Biochemist: The target is the catalytic subunit of molybdopterin synthase, an enzyme of molybdenum cofactor biosynthesis.

Its sequence is: MDLIKVSKEPINVNKLNDWLSQLPQDGAVVSFMGKVRRNESQTISLFLEHYAGMTEKVLANIIAQARERWQLSRIAIIHRVGEIDANEQIVFVGVSSAHRSDAFAATEFIMDILKNEAPFWKKERTPQGESWIEAKKTDIKALKKWY

The starting minibinder, of 83 residues, is: QVTEEDIDLLFAVHQAQQEFLREGKKPRLRFFPLDGEEVSPDHTLIGKTENRKASVSKDGDIEVYIKDPEELKKVRRLLLSPV

Computed backbone of the complex, before any changes:
Amino acid sequence: MDLIKVSKEPINVNKLNDWLSQLPQDGAVVSFMGKVRRNESQTISLFLEHYAGMTEKVLANIIAQARERWQLSRIAIIHRVGEIDANEQIVFVGVSSAHRSDAFAATEFIMDILKNEAPFWKKERTPQGESWIEAKKTDIKALKKWY
Amino acid sequence: QVTEEDIDLLFAVHQAQQEFLREGKKPRLRFFPLDGEEVSPDHTLIGKTENRKASVSKDGDIEVYIKDPEELKKVRRLLLSPV
């Protein structure tokens, strides 16, 4: 039971956590919510582009990999695109499982792989203007943790 | 119009790139207009559609060929731009 959504719409964290909590055989729900952080450049907003269809295949592949490693029940990956103001929610990852160790491990795995592999193109707006964000270096330490 | 096969090929290119990165290698992507059926010497075909072709070398050189110039720009921007 996988929920994948890539859209411009704001993320409803409460609704997602309610959905993750519905299965009585699951003793654990772990979720992560990421926000656009105001950093040293005084970020006003981010603008995210993606290649529709391809992005969802990448996210589905990440979920498939998580399911190969742990016994998981429900998994949600929700990612915003378009204009996202500072302090607004940009990503939600949530996992339900029978026991907490699987839910914690899978959530961390999904986030680490998503940050390294999901192809988003980002433009930052600050008081000084707009610029495309230079690609962050691949986090090899995070990847080697899992591969 | 971009077909499902075109998107599957783009995904396969992305996965090849990630496989090299997981091994601590630095793959190089190059983008070209679609120019025929052949791949470069020492490359293995990743896949081919009516609109696209892609190949990879042992050393992580990945070549992507796309018929539509606007799609070529878009894909290049996405795969080479900041993540």

Where does it sit?

Structural biologist: Its two helices cover a target surface that includes Y51, M54, P119 and W121, with charged E49, K57 and E117 nearby. All structures and binding outcomes here are computed predictions, not measurements.

Biochemist: The first step mutates the binder: Q to E at position 18, L to H at position 21 and R to K at position 77. Q18 touches target E117, L21 grazes T138 and I140, and R77 pairs with E49 and touches W121 and W132. True or false: binding weakens.

Structural biologist: True, it is predicted to weaken, so the start remains the working design. K77 keeps the salt bridge but loses target W132. E18 sits beside target E117, and their like charges may repel.

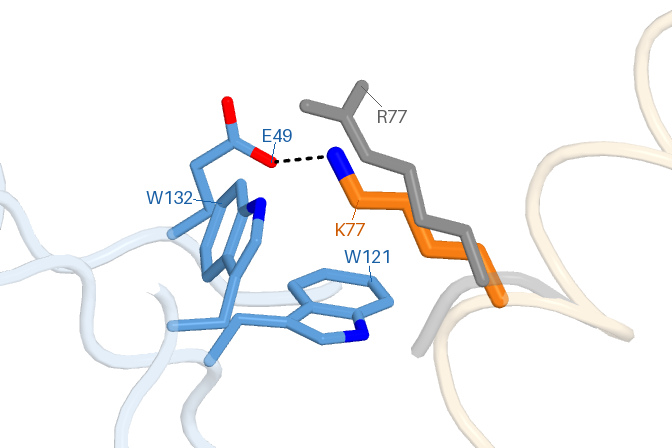
R to K at position 77 near target E49, W121 and W132, with the old side chain gray, the new orange and target residues blue. Here and below, any dashes link polar atoms that lie close in one sampled model; the text follows the consensus of the predictions, so the two can differ.

Biochemist: Next come H to Q at position 14, R to K at position 52, R to Y at position 77 and S to N at position 81. H14 touches target M54, E117 and P119, R52 hydrogen-bonds to Y51, and R77 and S81 meet W121. How does affinity compare?

Structural biologist: Predicted affinity closely matches the working design, which stays. Q14 keeps a hydrogen bond to target E117's backbone. Binder K74 takes over the salt bridge to target E49, perhaps compensating for R77.

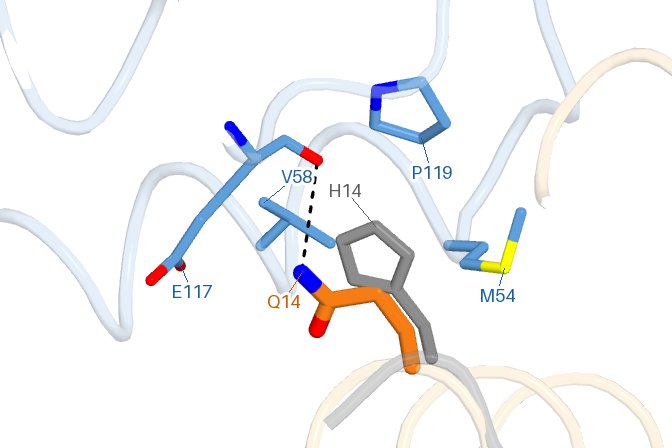
H to Q at position 14, near target M54, V58, E117 and P119.

Biochemist: Take F to Y at position 11, L to Y at position 21, E to T at position 71 and L to I at position 78. F11 touches target K57, V58 and N61, E71 hydrogen-bonds to Y51, and L78 touches Y51, P119 and W121. Is binding strengthened, weakened or preserved?

Structural biologist: Preserved, by this estimate, and nothing is kept. T71 loses the hydrogen bond, while I78 reaches target H50 and binder L79 meets target M54. Gains and losses may cancel.

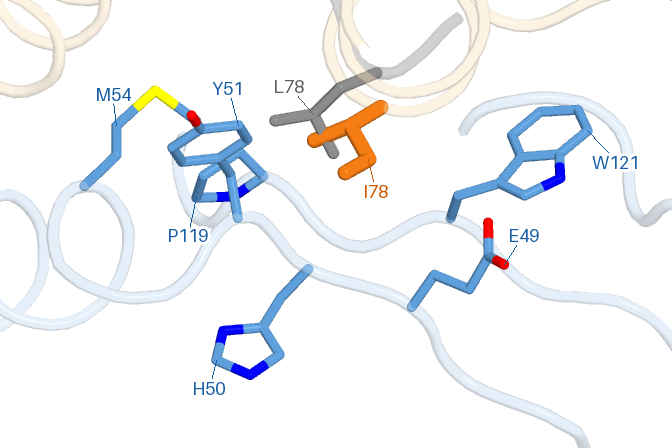
L to I at position 78, near target H50, Y51, P119 and W121.

Biochemist: Now V to F at position 2, E to M at position 4, I to V at position 7 and R to Q at position 77. V2 grazes target Y51, E4 pairs with K57, and I7 covers G53, M54 and K57. True or false: binding weakens.

Structural biologist: True, predicted binding is far weaker. V7 keeps its contacts, but the salt bridges from positions 4 and 77 vanish, a plausible cause.

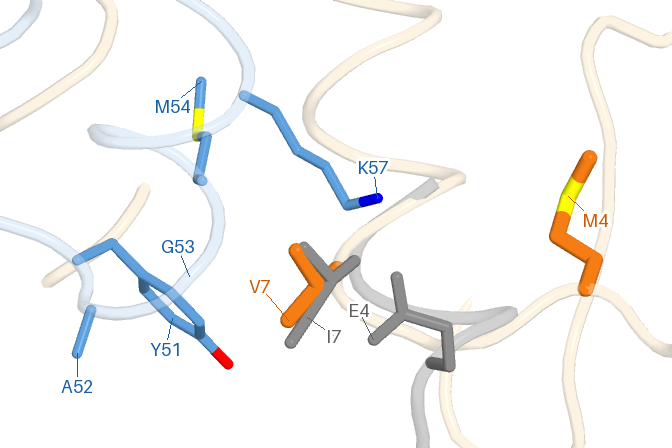
I to V at position 7 and E to M at position 4, near target G53, M54 and K57.

Biochemist: How does I to N at position 7 compare, with L to D at position 21 and L to F at position 78? I7 and L78 supply nonpolar contacts with target M54 and Y51, respectively.

Structural biologist: It falls far short in the prediction. D21 hydrogen-bonds to target T138 and F78 adds M54, but N7 loses G53 and K57. Polar asparagine may suit that patch poorly.

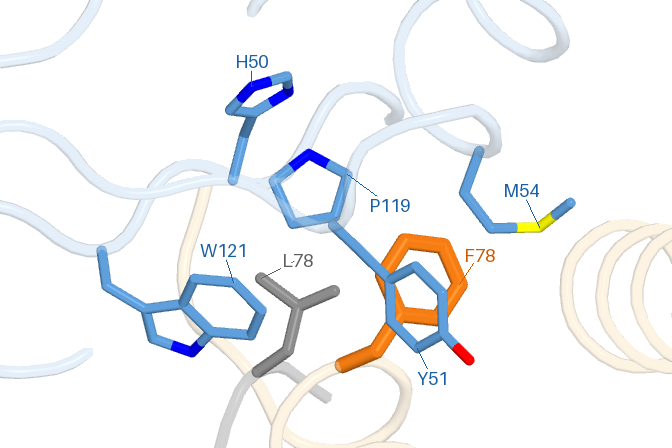
L to F at position 78, near target Y51, M54, P119 and W121.

Biochemist: What is your estimate for L to Y at position 10, F to V at position 11 and V to I at position 75? L10 touches target Y51 and M54, F11 reaches V58, and V75 meets Y51.

Structural biologist: Binding weakens, by this estimate. V11 loses target V58 and N61, and binder R52 loses its hydrogen bond. Valine may be too short, though the bulkier substitutions could also matter.

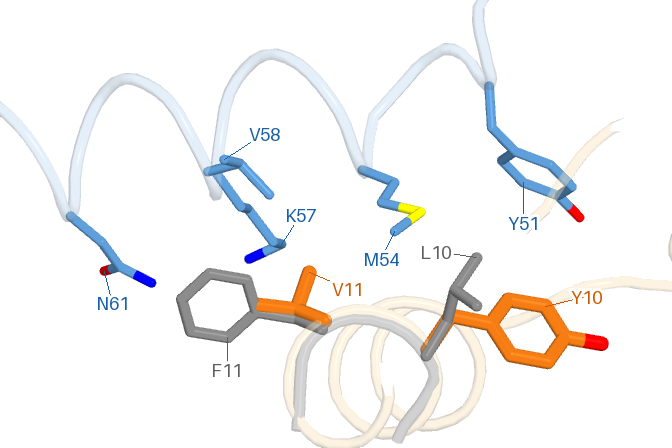
F to V at position 11 and L to Y at position 10, near target Y51, M54 and V58.

Biochemist: Consider V to I at position 2, I to A at position 7, D to V at position 8 and S to H at position 81. D8 pairs with target K57, which I7 also touches. True or false: binding weakens.

Structural biologist: True, greatly so in the prediction. No reliable pose emerges, so lost packing and charge pairing around target K57 is only a guess.

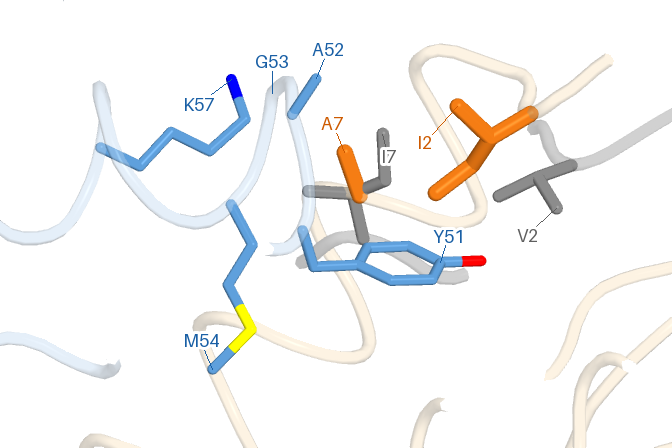
I to A at position 7 and V to I at position 2, near target Y51, M54 and K57.

Biochemist: This step has F to M at position 11, P to Q at position 82 and V to I at position 83. P82 rests on target A135, and V83 skims the region around P119. How does it compare?

Structural biologist: Its computed affinity falls short. M11 keeps phenylalanine's partners, and Q82 shifts to target P119. The contacts do not clearly explain the loss.

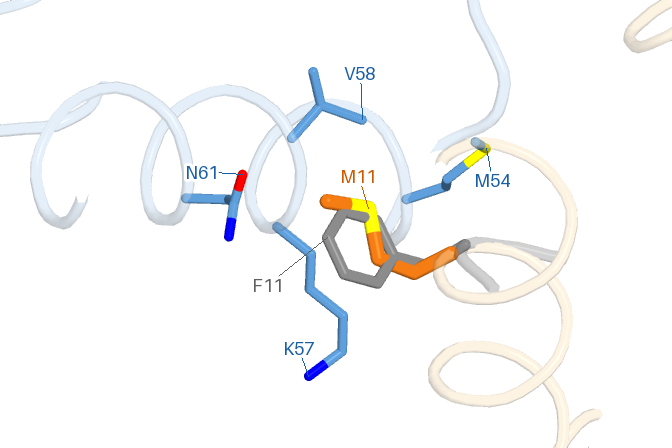
F to M at position 11, near target K57, V58 and N61.

Biochemist: Then V to I at position 2, E to L at position 4, E to L at position 71 and K to Q at position 74. E4 pairs with target K57, and the others contact Y51. Your estimate?

Structural biologist: Modelled binding weakens sharply, with no dependable placement. Leucine cannot reproduce either glutamate's polar interaction, which may contribute.

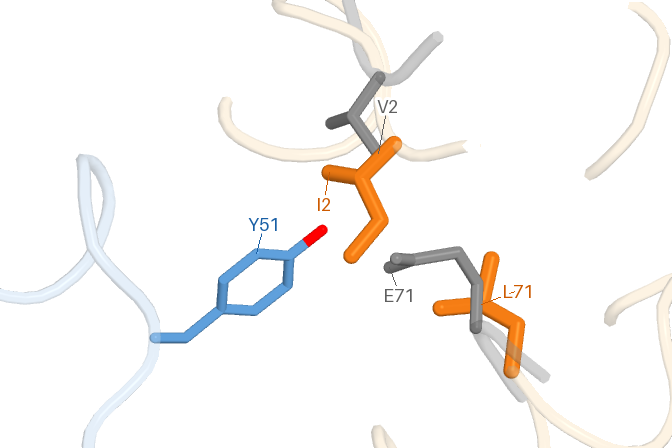
V to I at position 2 and E to L at position 71, near target Y51.

Biochemist: Take V to F at position 2, E to Q at position 4, I to K at position 7 and S to E at position 81. E4 and I7 meet target K57, and S81 meets W121. True or false: binding weakens.

Structural biologist: True, it is predicted to be far weaker. The pose is uncertain, but lysine near target K57 could be repelled.

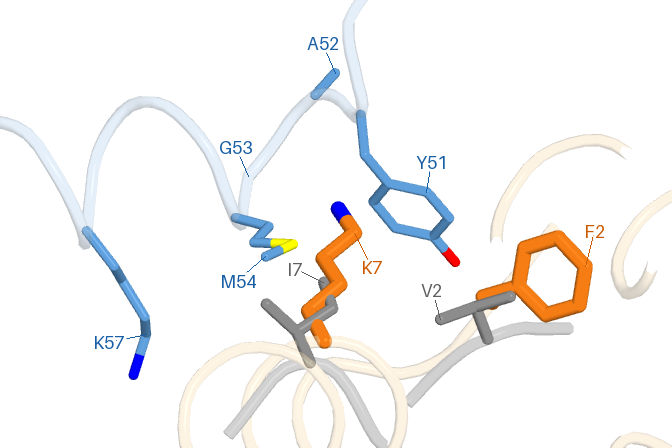
I to K at position 7 and V to F at position 2, near target Y51, M54 and K57.

Biochemist: How about L to F at position 10, E to I at position 71 and P to W at position 82? L10 and E71 contact target Y51, and P82 contacts A135.

Structural biologist: Predicted affinity falls far below the working design's. Without a trustworthy pose, crowding by the larger rings remains conjecture.

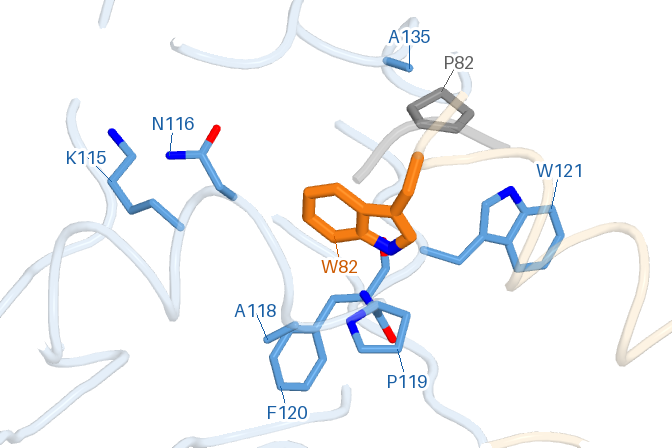
P to W at position 82, overlaid on the working design's pose near target P119, W121 and A135.

Biochemist: Next are L to V at position 10, Q to R at position 15, Q to E at position 18 and R to K at position 77. Q15 grazes target N61, and Q18 touches E117. Stronger, weaker or preserved?

Structural biologist: Much weaker, by this estimate, with no settled pose. Repulsion between binder E18 and target E117 may again contribute.

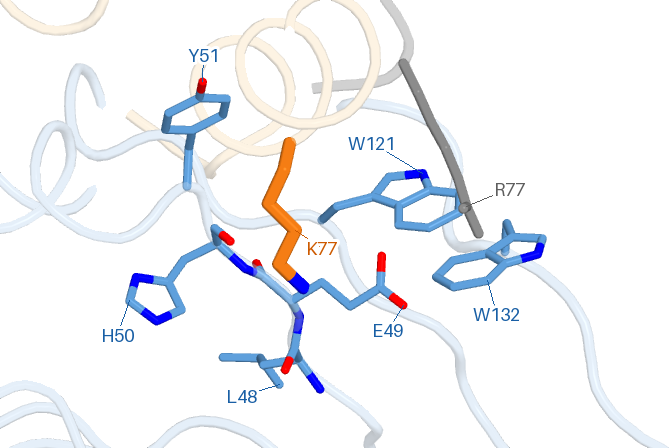
R to K at position 77, overlaid on the working design's pose near target E49, W121 and W132.

Biochemist: Now E to W at position 4, D to W at position 8 and Q to Y at position 18. Both acids pair with target K57. True or false: binding weakens.

Structural biologist: True, computed binding drops steeply. The new contacts are uncertain, but tryptophan cannot form salt bridges, which probably matters.

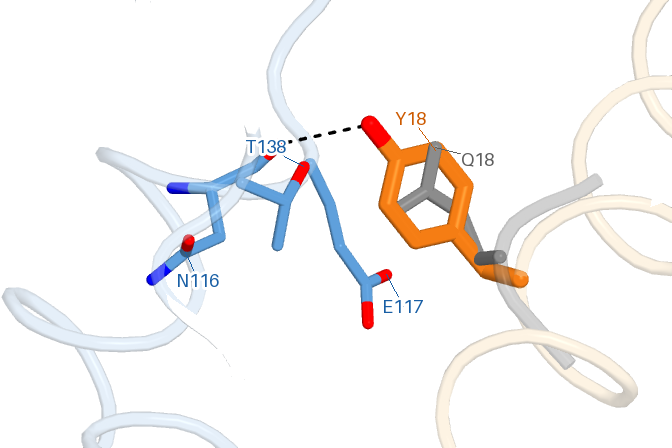
Q to Y at position 18, near target N116, E117 and T138.

Biochemist: Consider F to Y at position 11, L to K at position 21, L to I at position 78 and P to V at position 82. The old residues meet target V58, T138 (faintly), W121 and A135, respectively. How does this compare?

Structural biologist: It outperforms the working design in predicted affinity and replaces it. K21 hydrogen-bonds to target T138 and N116's backbone, V82 lies against E117 and P119, and binder S81 bonds to target F120's backbone. Y11 and I78 also appear in an earlier neutral step, so K21, V82 or retaining E71 may make the difference.

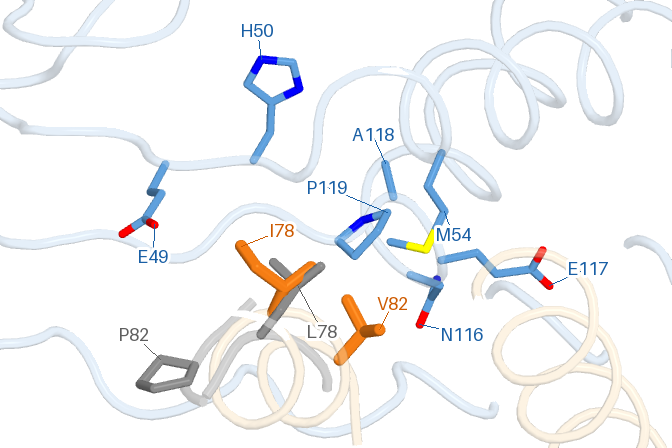
L to I at position 78 and P to V at position 82, near target E49, H50, E117 and P119.

Biochemist: On that design come D to P at position 8, L to N at position 10 and R to H at position 52. D8 pairs with target K57, and the others contact Y51. Your estimate?

Structural biologist: Binding is expected to weaken greatly, and the pose is unresolved. Proline may disrupt the first helix, while asparagine sacrifices nonpolar surface.

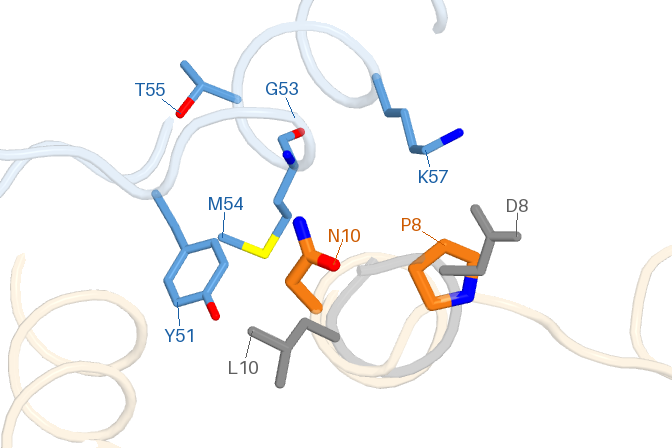
L to N at position 10 and D to P at position 8, overlaid on the working design's pose near target Y51, M54 and K57.

Biochemist: Take Y to D at position 11, R to I at position 22 and L to A at position 80. Y11 touches target K57 and V58, R22 pairs with E117 and touches Y147, and L80 grazes A135. True or false: binding weakens.

Structural biologist: True, by a large predicted margin, with no reliable pose. Losing both aromatic packing and a salt bridge could explain it.

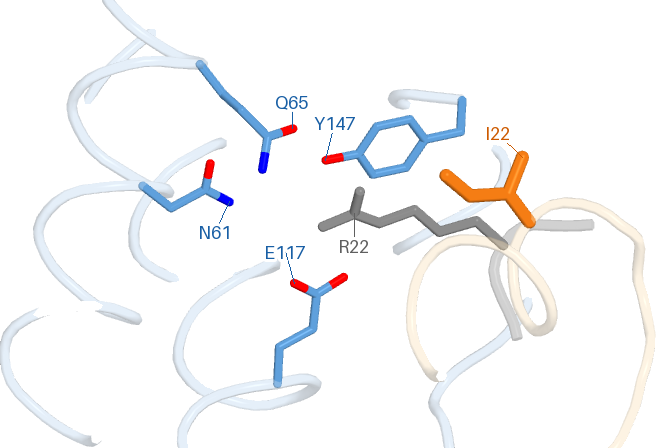
R to I at position 22, overlaid on the working design's pose near target E117 and Y147.

Biochemist: Then Q to V at position 18, V to A at position 75 and V to L at position 83. Q18 touches target E117, V75 touches Y51, and V83 now touches A135 and bonds through its backbone to T138. How does this compare?

Structural biologist: It does better in predicted affinity and becomes the working design. V18 still touches target E117, while A75 and L83 make only faint contacts. The contacts leave the gain unexplained, though alanine's helix preference might help.

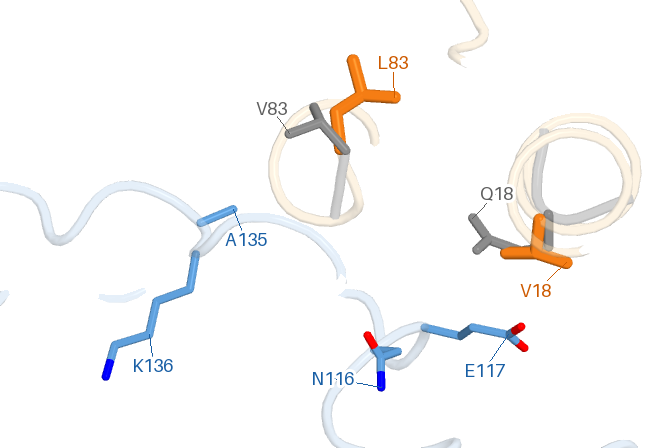
V to L at position 83 and Q to V at position 18, near target N116, E117, A135 and K136.

Biochemist: Which design is best overall?

Structural biologist: That one, predicted to bind far better than the start. It carries Y11, V18, K21, A75, I78, V82 and L83.

Its sequence is: QVTEEDIDLLYAVHQAQVEFKREGKKPRLRFFPLDGEEVSPDHTLIGKTENRKASVSKDGDIEVYIKDPEELKKARRILLSVL

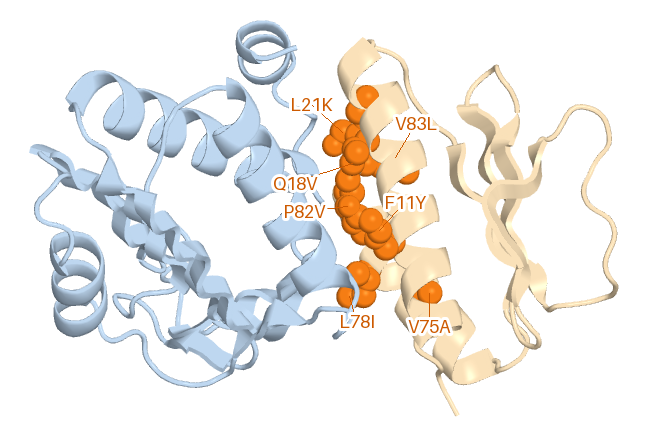
The final complex, with the target pale blue, the binder pale orange and side chains differing from the start as orange spheres.

Biochemist: What does this target want from a binder?

Structural biologist: The predictions favor acids at binder positions 4 and 8 for target K57, and arginines at 22 and 77 for target E117 and E49. They favor nonpolar side chains at 7, 10, 78, 79 and 82 over target Y51, M54 and P119, and an aromatic ring at 11. Binder H14, K21, R52, E71 and S81 supply hydrogen bonds.

Since mutations come in groups, individual effects remain inferences. Still, the predictions argue against an acid at 18, small or polar replacements at 7, substitutions at 10, and removing the acids that face target K57.